Q: The target is a nuclear transport factor 2 family protein from Erythrobacteraceae.

Target sequence: MMSFRAKRIARDFIQALNDKDDDRAIEMLDHGITYVDSRGVTVVGRDHVAELIRRLSSISGHYVQTVEEISMRADEVLISAIVDASEKEFTGKVLIRVVLNSGKIAFYQSYRADVPLSMAMLLVPELARRGSEENGPANAVLD

Starting binder: MVSLEELIEIGKEDLNSDDEDVIKLIKLLVEMGIVPVNQPDSESQLKSVLELAKVKGIEKLKKAVEEAKKKKQ

The two are predicted to dock like this:
């Protein structure tokens, strides 16, 4: 029962982002959310991730994440999606890992193997923290 | 390893421009950490950011990064 609700919440969050419904997406965030991009750069806190969401909505043209597969591994929602975007730098396959806390998104990690761009550094360089090089694939939070 | 000076030359070639504004933009991107130096992917990260800048407008990106710099200070 929890797995069905968790997948629904994660899918609804992605849909809010697709709709550029920033207020709805922000309301789904846990207060202490951690966002991690594909370069290991982190943004911590609902207000900081809210700014990332607003800037993504403002700077992007269309930006649609279409879920190909959604599953559970323990308490994590695992999502495979295709991003179709006006900007080729945002386009492609993404792997997403979501962890909830009391029905809110407490951890959101997106990973893109073929895209060198750090979304966090691009959108909110003043709020972002670069990860250590020692946090390579063997130590990635994607386990 | 790719230094700031090398990233400037790469960016000038990528944008086909010697303009001082292009050089200032690249320096600003590195200063803010948007493009890292001396990393295996430094060049590819720069090229990706500059490709986005070509689409969205180089001056628009420069202003946005300058605004972010003010907030960090």
């Amino acid at each position: 029962m929890m797995s069905f609700r968790a997948k629904r919440i994660a899918r609804d969050f992605i849909q809010a982002l697709n709709d550029k419904d920033d207020d709805r997406a922000i309301e789904m965030l846990d207060h202490g959310i951690t966002y991690v991009d594909s370069r290991g750069v982190t943004v911590v806190g609902r207000d900081h991730v809210a700014e990332l969401i607003r800037r993504l909505s403002s700077i992007s043209g269309h930006y649609v994440q279409t879920v190909e597969e959604i599953s559970m591994r323990a308490d994590e929602v695992l999502i495979s999606a295709i991003v179709d975007a006006s900007e080729k730098e945002f386009t492609g396959k993404v792997l997403i890992r979501v962890v909830l806390n009391s029905g809110k998104i407490a951890f959101y990690q997106s990973y893109r193997a073929d895209v060198p761009l750090s979304m966090a550094m691009l959108l909110v360089p003043e709020l972002a923290r670069r990860g250590s090089e020692e946090n390579g694939p063997a130590n990635a939070v994607l386990d | 390893m790719v230094s700031l000076e090398e990233l400037i030359e790469i960016g000038k070639e990528d944008l086909n421009s010697d303009d001082e504004d292009v050089i200032k933009l690249i320096k600003l991107l590195v200063e803010m950490g948007i493009v890292p130096v001396n990393q295996p992917d430094s060049e590819s990260q720069l090229k990706s950011v500059l490709e986005l800048a070509k689409v969205k407008g180089i001056e628009k990106l420069k202003k946005a990064v300058e605004e972010a710099k003010k907030k960090k200070q």

A: All structures and binding effects here are computational predictions, not measurements.

Q: Is the binder's S44->A variant expected to keep, gain or lose binding?

A: It is predicted to gain, and becomes the running best. Position 44, in helix 3, rests against target P116 before and after. Alanine may suit that nonpolar ring better than serine's hydroxyl does.

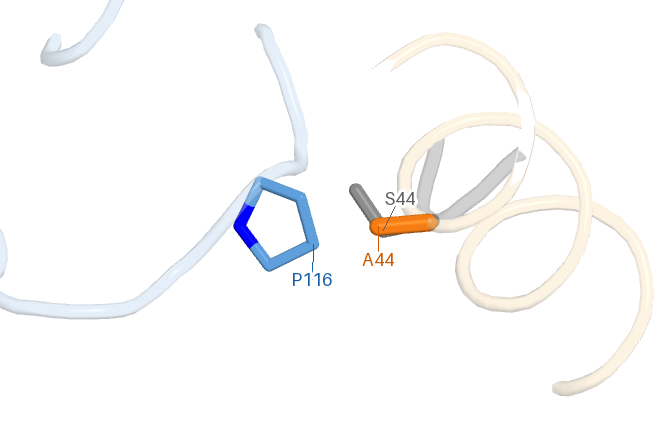
S44->A beside target P116, with old side chains gray, new ones orange and target residues blue. Only one of the repeated predictions is pictured each time, with dashes for its possible hydrogen bonds; some don't hold up in repeat predictions, and the text doesn't count them.

Q: Would G33->F + I34->N + A44->P + L52->F bind any differently from the running best?

A: Yes, far more weakly in the prediction, with no reliable placement. The binder's G33 backbone had hydrogen-bonded to target R130, while I34 met target P125 and L52 met target E87, F90 and L122. Proline could also distort helix 3, but no single swap can be blamed.

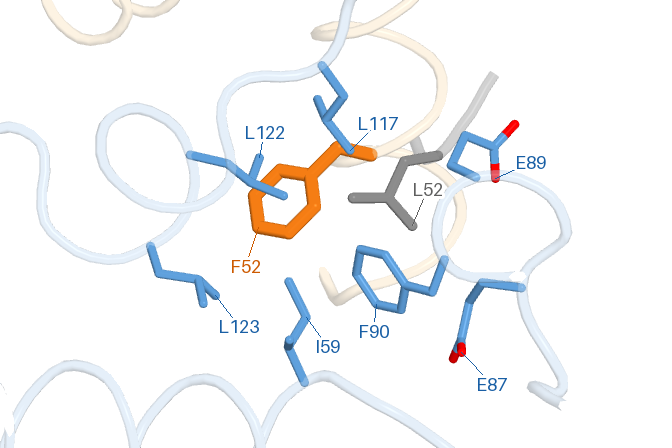
L52->F, overlaid on the earlier pose, near target E87, F90 and L122.

Q: Does V49->K + A68->G reduce the binder's hold?

A: Yes, the predicted hold is greatly reduced, and the docking is uncertain. V49 had grazed target L117, and A68 lay against target P125. Charge beside a leucine, or a flexible glycine in helix 4, could be responsible.

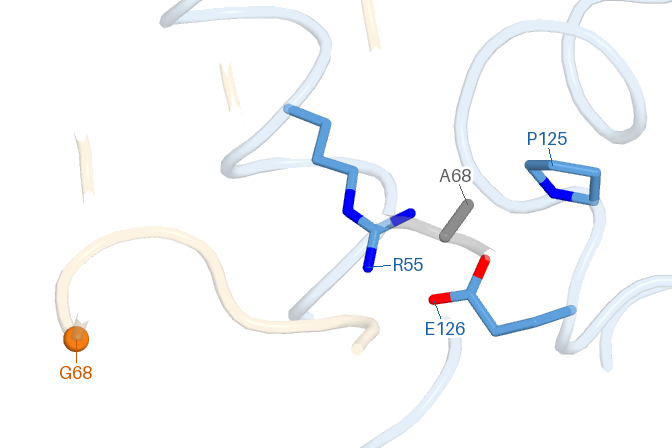
A68->G, overlaid on the earlier pose, near target R55, P125 and E126.

Q: Would A64->L hurt how the binder sticks?

A: No, it is predicted to help greatly, and is carried forward. Alanine in helix 4 had no lasting target contact, whereas leucine reaches target I59, probably burying hydrophobic surface. Binder I34 also gains target M121, and binder K71 forms a salt bridge with target E51.

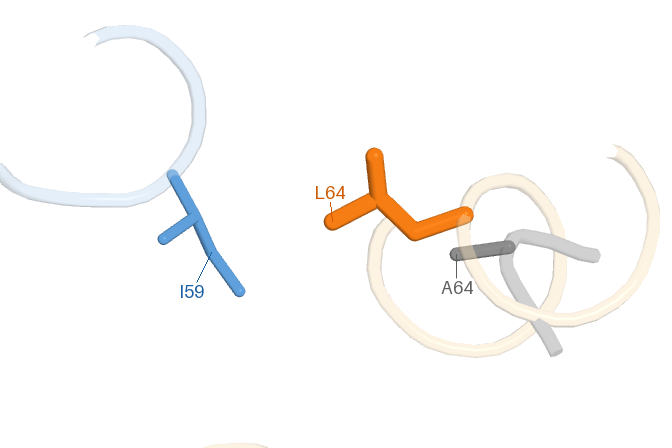
A64->L beside target I59.

Q: Does A44->M + S48->V impair binding?

A: Yes, predicted binding is badly impaired, with no dependable pose. In helix 3, A44 had touched target P116, and S48 brushed target E89, P116 and L117. The bulkier pair may crowd this patch.

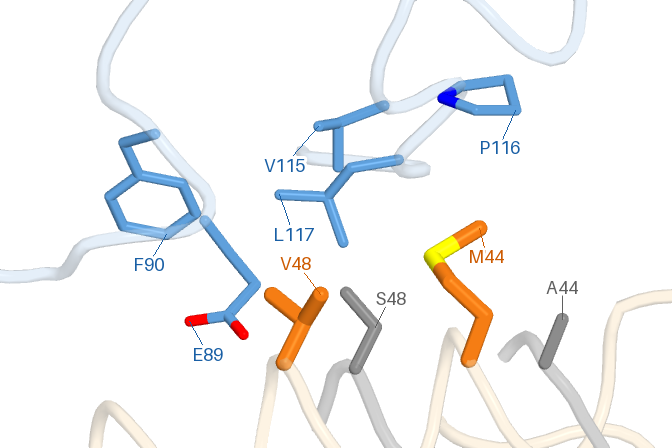
A44->M + S48->V near target E89, P116 and L117.

Q: With M32->L + D41->E + E51->K + L64->Q, is binding tightened or loosened?

A: Much loosened, by the prediction, and the binder finds no settled position. The swaps alter its contacts from M32 to target P125, D41 to target R39 and L64 to target I59. Reversing binder E51's charge beside target E89 looks helpful on paper, but its own effect cannot be separated.

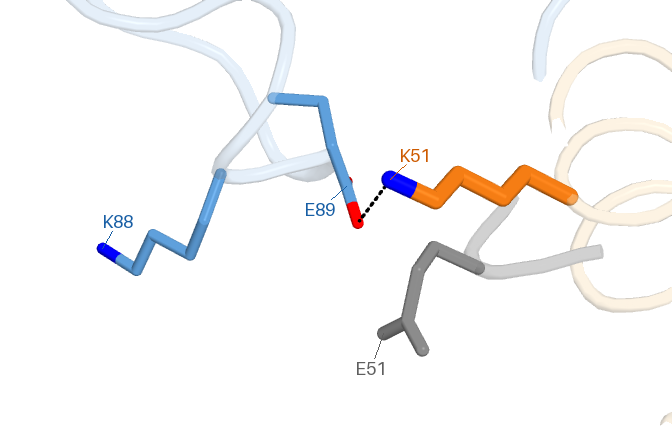
E51->K near target K88 and E89.

Q: Is L52->I expected to keep, gain or lose binding?

A: It is predicted to lose a great deal. This helix 3 position keeps target E87 and F90 but trades target L122 for E89. Isoleucine branches closer to the backbone, which may cost it that hydrophobic contact in this setting.

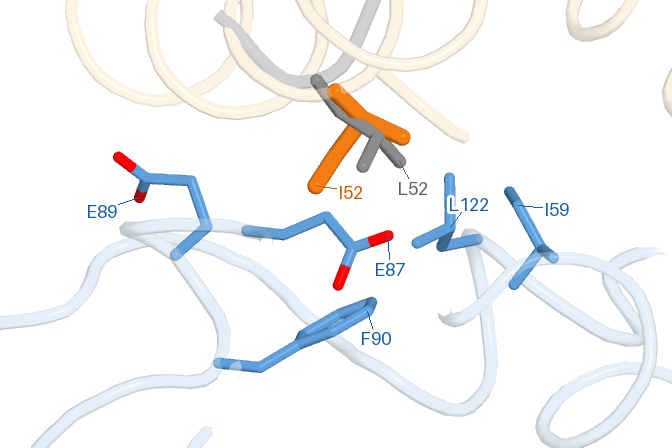
L52->I among target E87, E89, F90 and L122.

Q: Would K56->R bind any differently?

A: Yes, far more weakly, as modelled. Both side chains, in helix 3, form a salt bridge with target E87 and a hydrogen bond to the backbone of target I59. The contacts do not explain the drop.

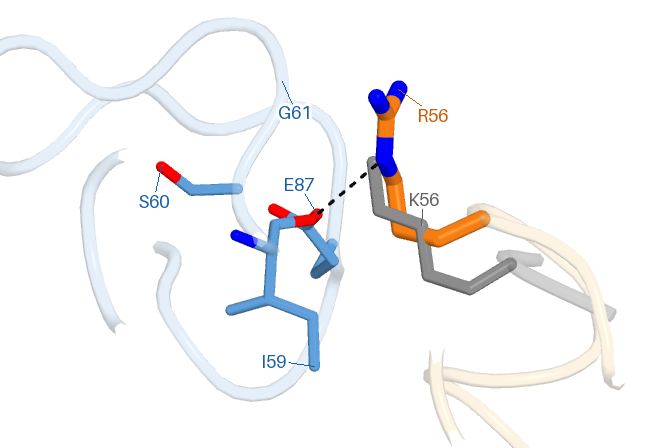
K56->R beside target I59 and E87.

Q: Does G33->Y + A44->M + K56->S + L61->F reduce the hold?

A: Yes, the computed hold falls sharply, leaving no trustworthy pose. Serine is probably too short for K56's bridge to target E87. The other swaps add bulk where the binder had met target R130 and P116 and skimmed target I59 and L122.

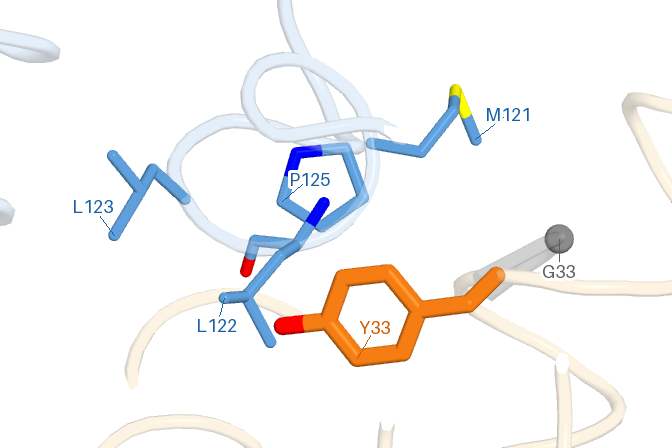
G33->Y, overlaid on the earlier pose, near target M121, L122 and P125.

Q: Would I34->T + P40->V + K56->R + A68->F hurt binding?

A: Yes, it is predicted to hurt badly, and placement is uncertain. Threonine offers less hydrophobic surface where I34 met target M121 and P125, and phenylalanine may not fit where A68 met that same proline. Binder P40 had no persistent contact, and K56->R has already scored poorly alone.

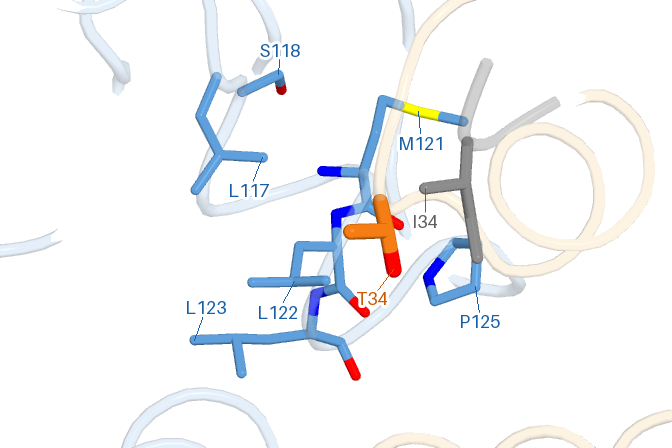
I34->T, overlaid on the earlier pose, near target M121, L122 and P125.

Q: Does P36->D + Q39->D + L52->I + K62->L impair binding?

A: No, predicted binding improves, and all four join the running best. The binder's loop residue 39, previously without a stable contact, now forms a salt bridge with target R39. Binder residue 36 still only grazes target R130, and residue 62 stays off the target.

Binder I52 meets target E89 and F90, giving up E87 and L122. Meanwhile, binder I34 shifts from target M121 to L122, and binder Q45 hydrogen-bonds to the backbone of target P116. The added bridge and repacking may offset the cost L52->I shows alone, but no swap is isolated.

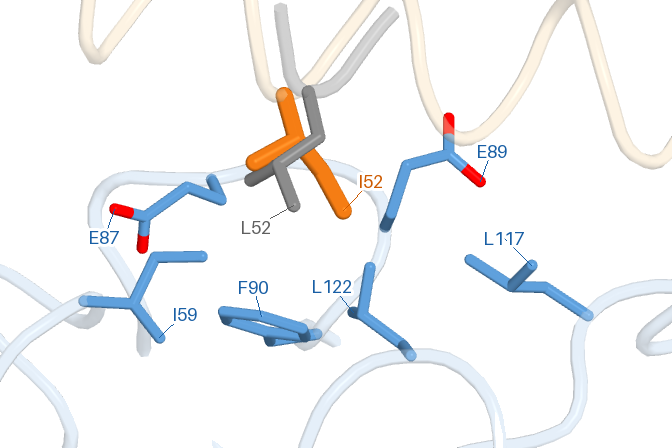
L52->I near target E87, E89, F90 and L122.

Q: With M32->V + D39->L + D41->P + V49->A, is binding tightened or loosened?

A: Greatly loosened in the model, with no convincing pose. Both loop aspartates that paired with target R39 are gone. The smaller residues at 32 and 49 may also fall short of target P125 and L117.

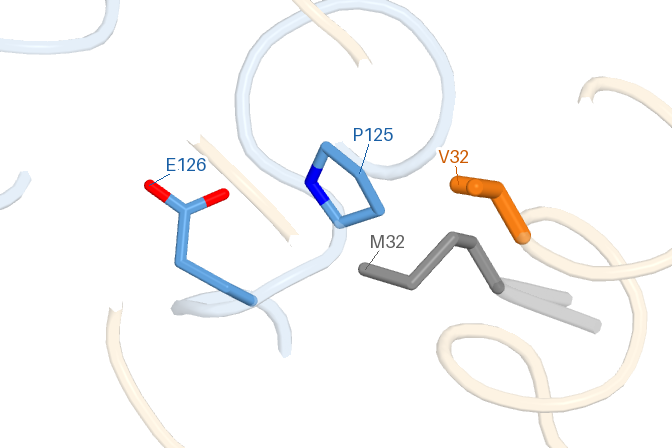
M32->V, overlaid on the earlier pose, near target P125 and E126.

Q: Is I34->M expected to keep, gain or lose binding?

A: It is predicted to lose heavily. The loop residue still touches target L122 and P125, while binder I52 gains target L122 and binder V55 loses target E87. Methionine's flexibility may be a cost, though these contacts hardly explain so large a fall.

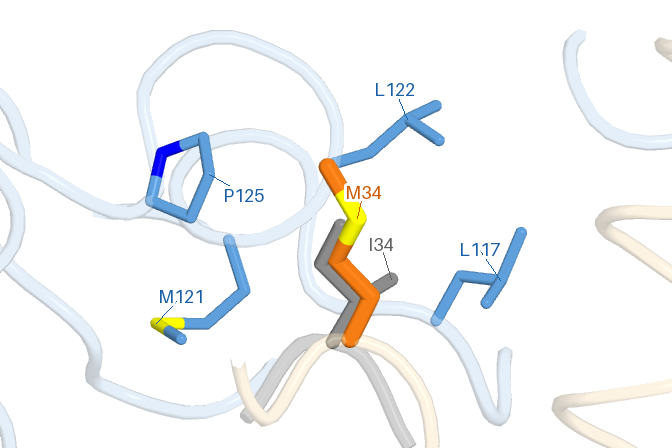
I34->M beside target L122 and P125.

Q: Would I34->Y + D41->M + E51->Y + K71->Y bind any differently?

A: Yes, far more weakly in the prediction, without a clear docking position. The swaps remove the charges that linked binder D41 to target R39 and binder K71 to target E51. Tyrosines may also crowd target L122, P125 and E89.

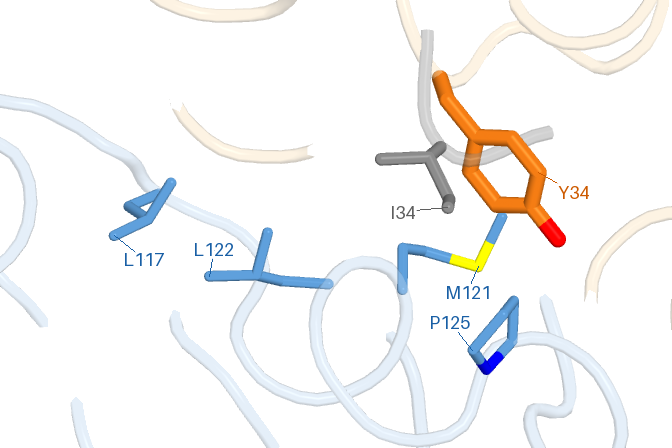
I34->Y near target M121, L122 and P125.

Q: Does L64->A reduce the hold?

A: Yes, the predicted hold is reduced. Leucine here lies against target R55, whereas alanine makes no lasting contact. Binder I34 also loses target L122, and binder S48 loses its hydrogen bond to target E89. This reversal supports the idea that position 64 needs reach.

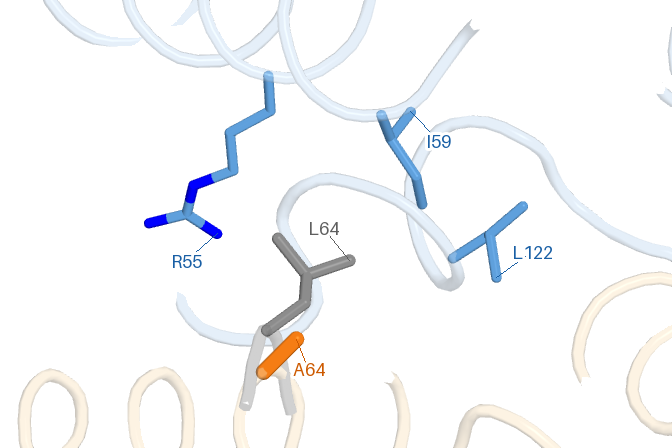
L64->A near target R55, I59 and L122.

Q: Would K56->R + L61->I hurt binding?

A: No, it is predicted to help, and both are kept. R56 preserves lysine's links to target E87 and I59, and I61 in helix 4 touches target I59 as leucine did. Binder V55 gains target S86, and binder K60 gains target I59. Since K56->R fares poorly alone in an earlier design, the benefit may come from L61->I or depend on context.

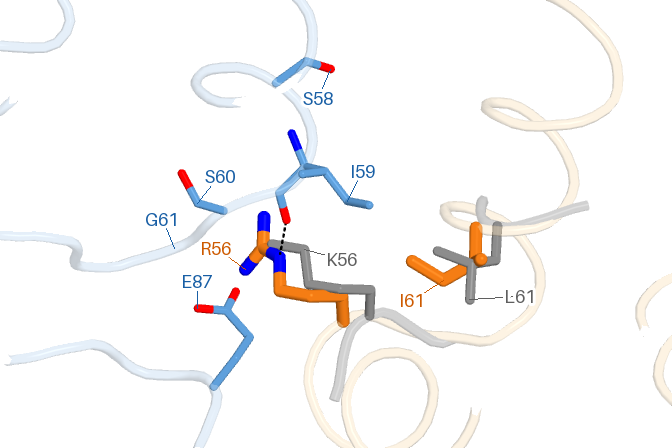
K56->R + L61->I near target S58, I59 and E87.

Q: Which design is best overall?

A: That last candidate, which has a confidently modelled interface and is predicted to bind far better than the start. It carries P36->D + Q39->D + S44->A + L52->I + K56->R + L61->I + K62->L + A64->L.

Final binder: MVSLEELIEIGKEDLNSDDEDVIKLIKLLVEMGIVDVNDPDSEAQLKSVLEIAKVRGIEKILKLVEEAKKKKQ

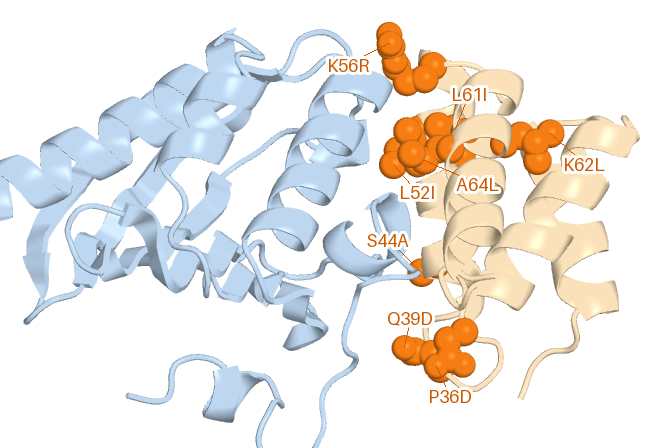
The final complex, with the target pale blue, the binder pale orange and side chains differing from the start as orange spheres.

Q: What does this target want from a binder?

A: The predictions favor hydrophobic contact bordered by complementary charges. Single swaps give the clearest support to binder L64 against target R55 and I59, A44 against target P116, and I34 against target L122 and P125. Other nonpolar contacts come from binder M32 and A68 at target P125, V49 at target L117, I52 at target F90 and I61 at target I59.

The final model pairs binder D39 and D41 with target R39, D36 with target R130, R56 with target E87, and K71 with target E51. Binder G33, Q45, S48 and K60 add hydrogen bonds. The individual value of these polar contacts is untested.

The predictions disfavor shrinking binder position 64 or putting methionine at 34. Less certainly, since these come in groups, they disfavor added bulk at 33, 44 and 68 and the loss of salt bridges. Even conservative swaps at 52 and 56 need checking in context, as each does poorly alone yet appears in an improved combination.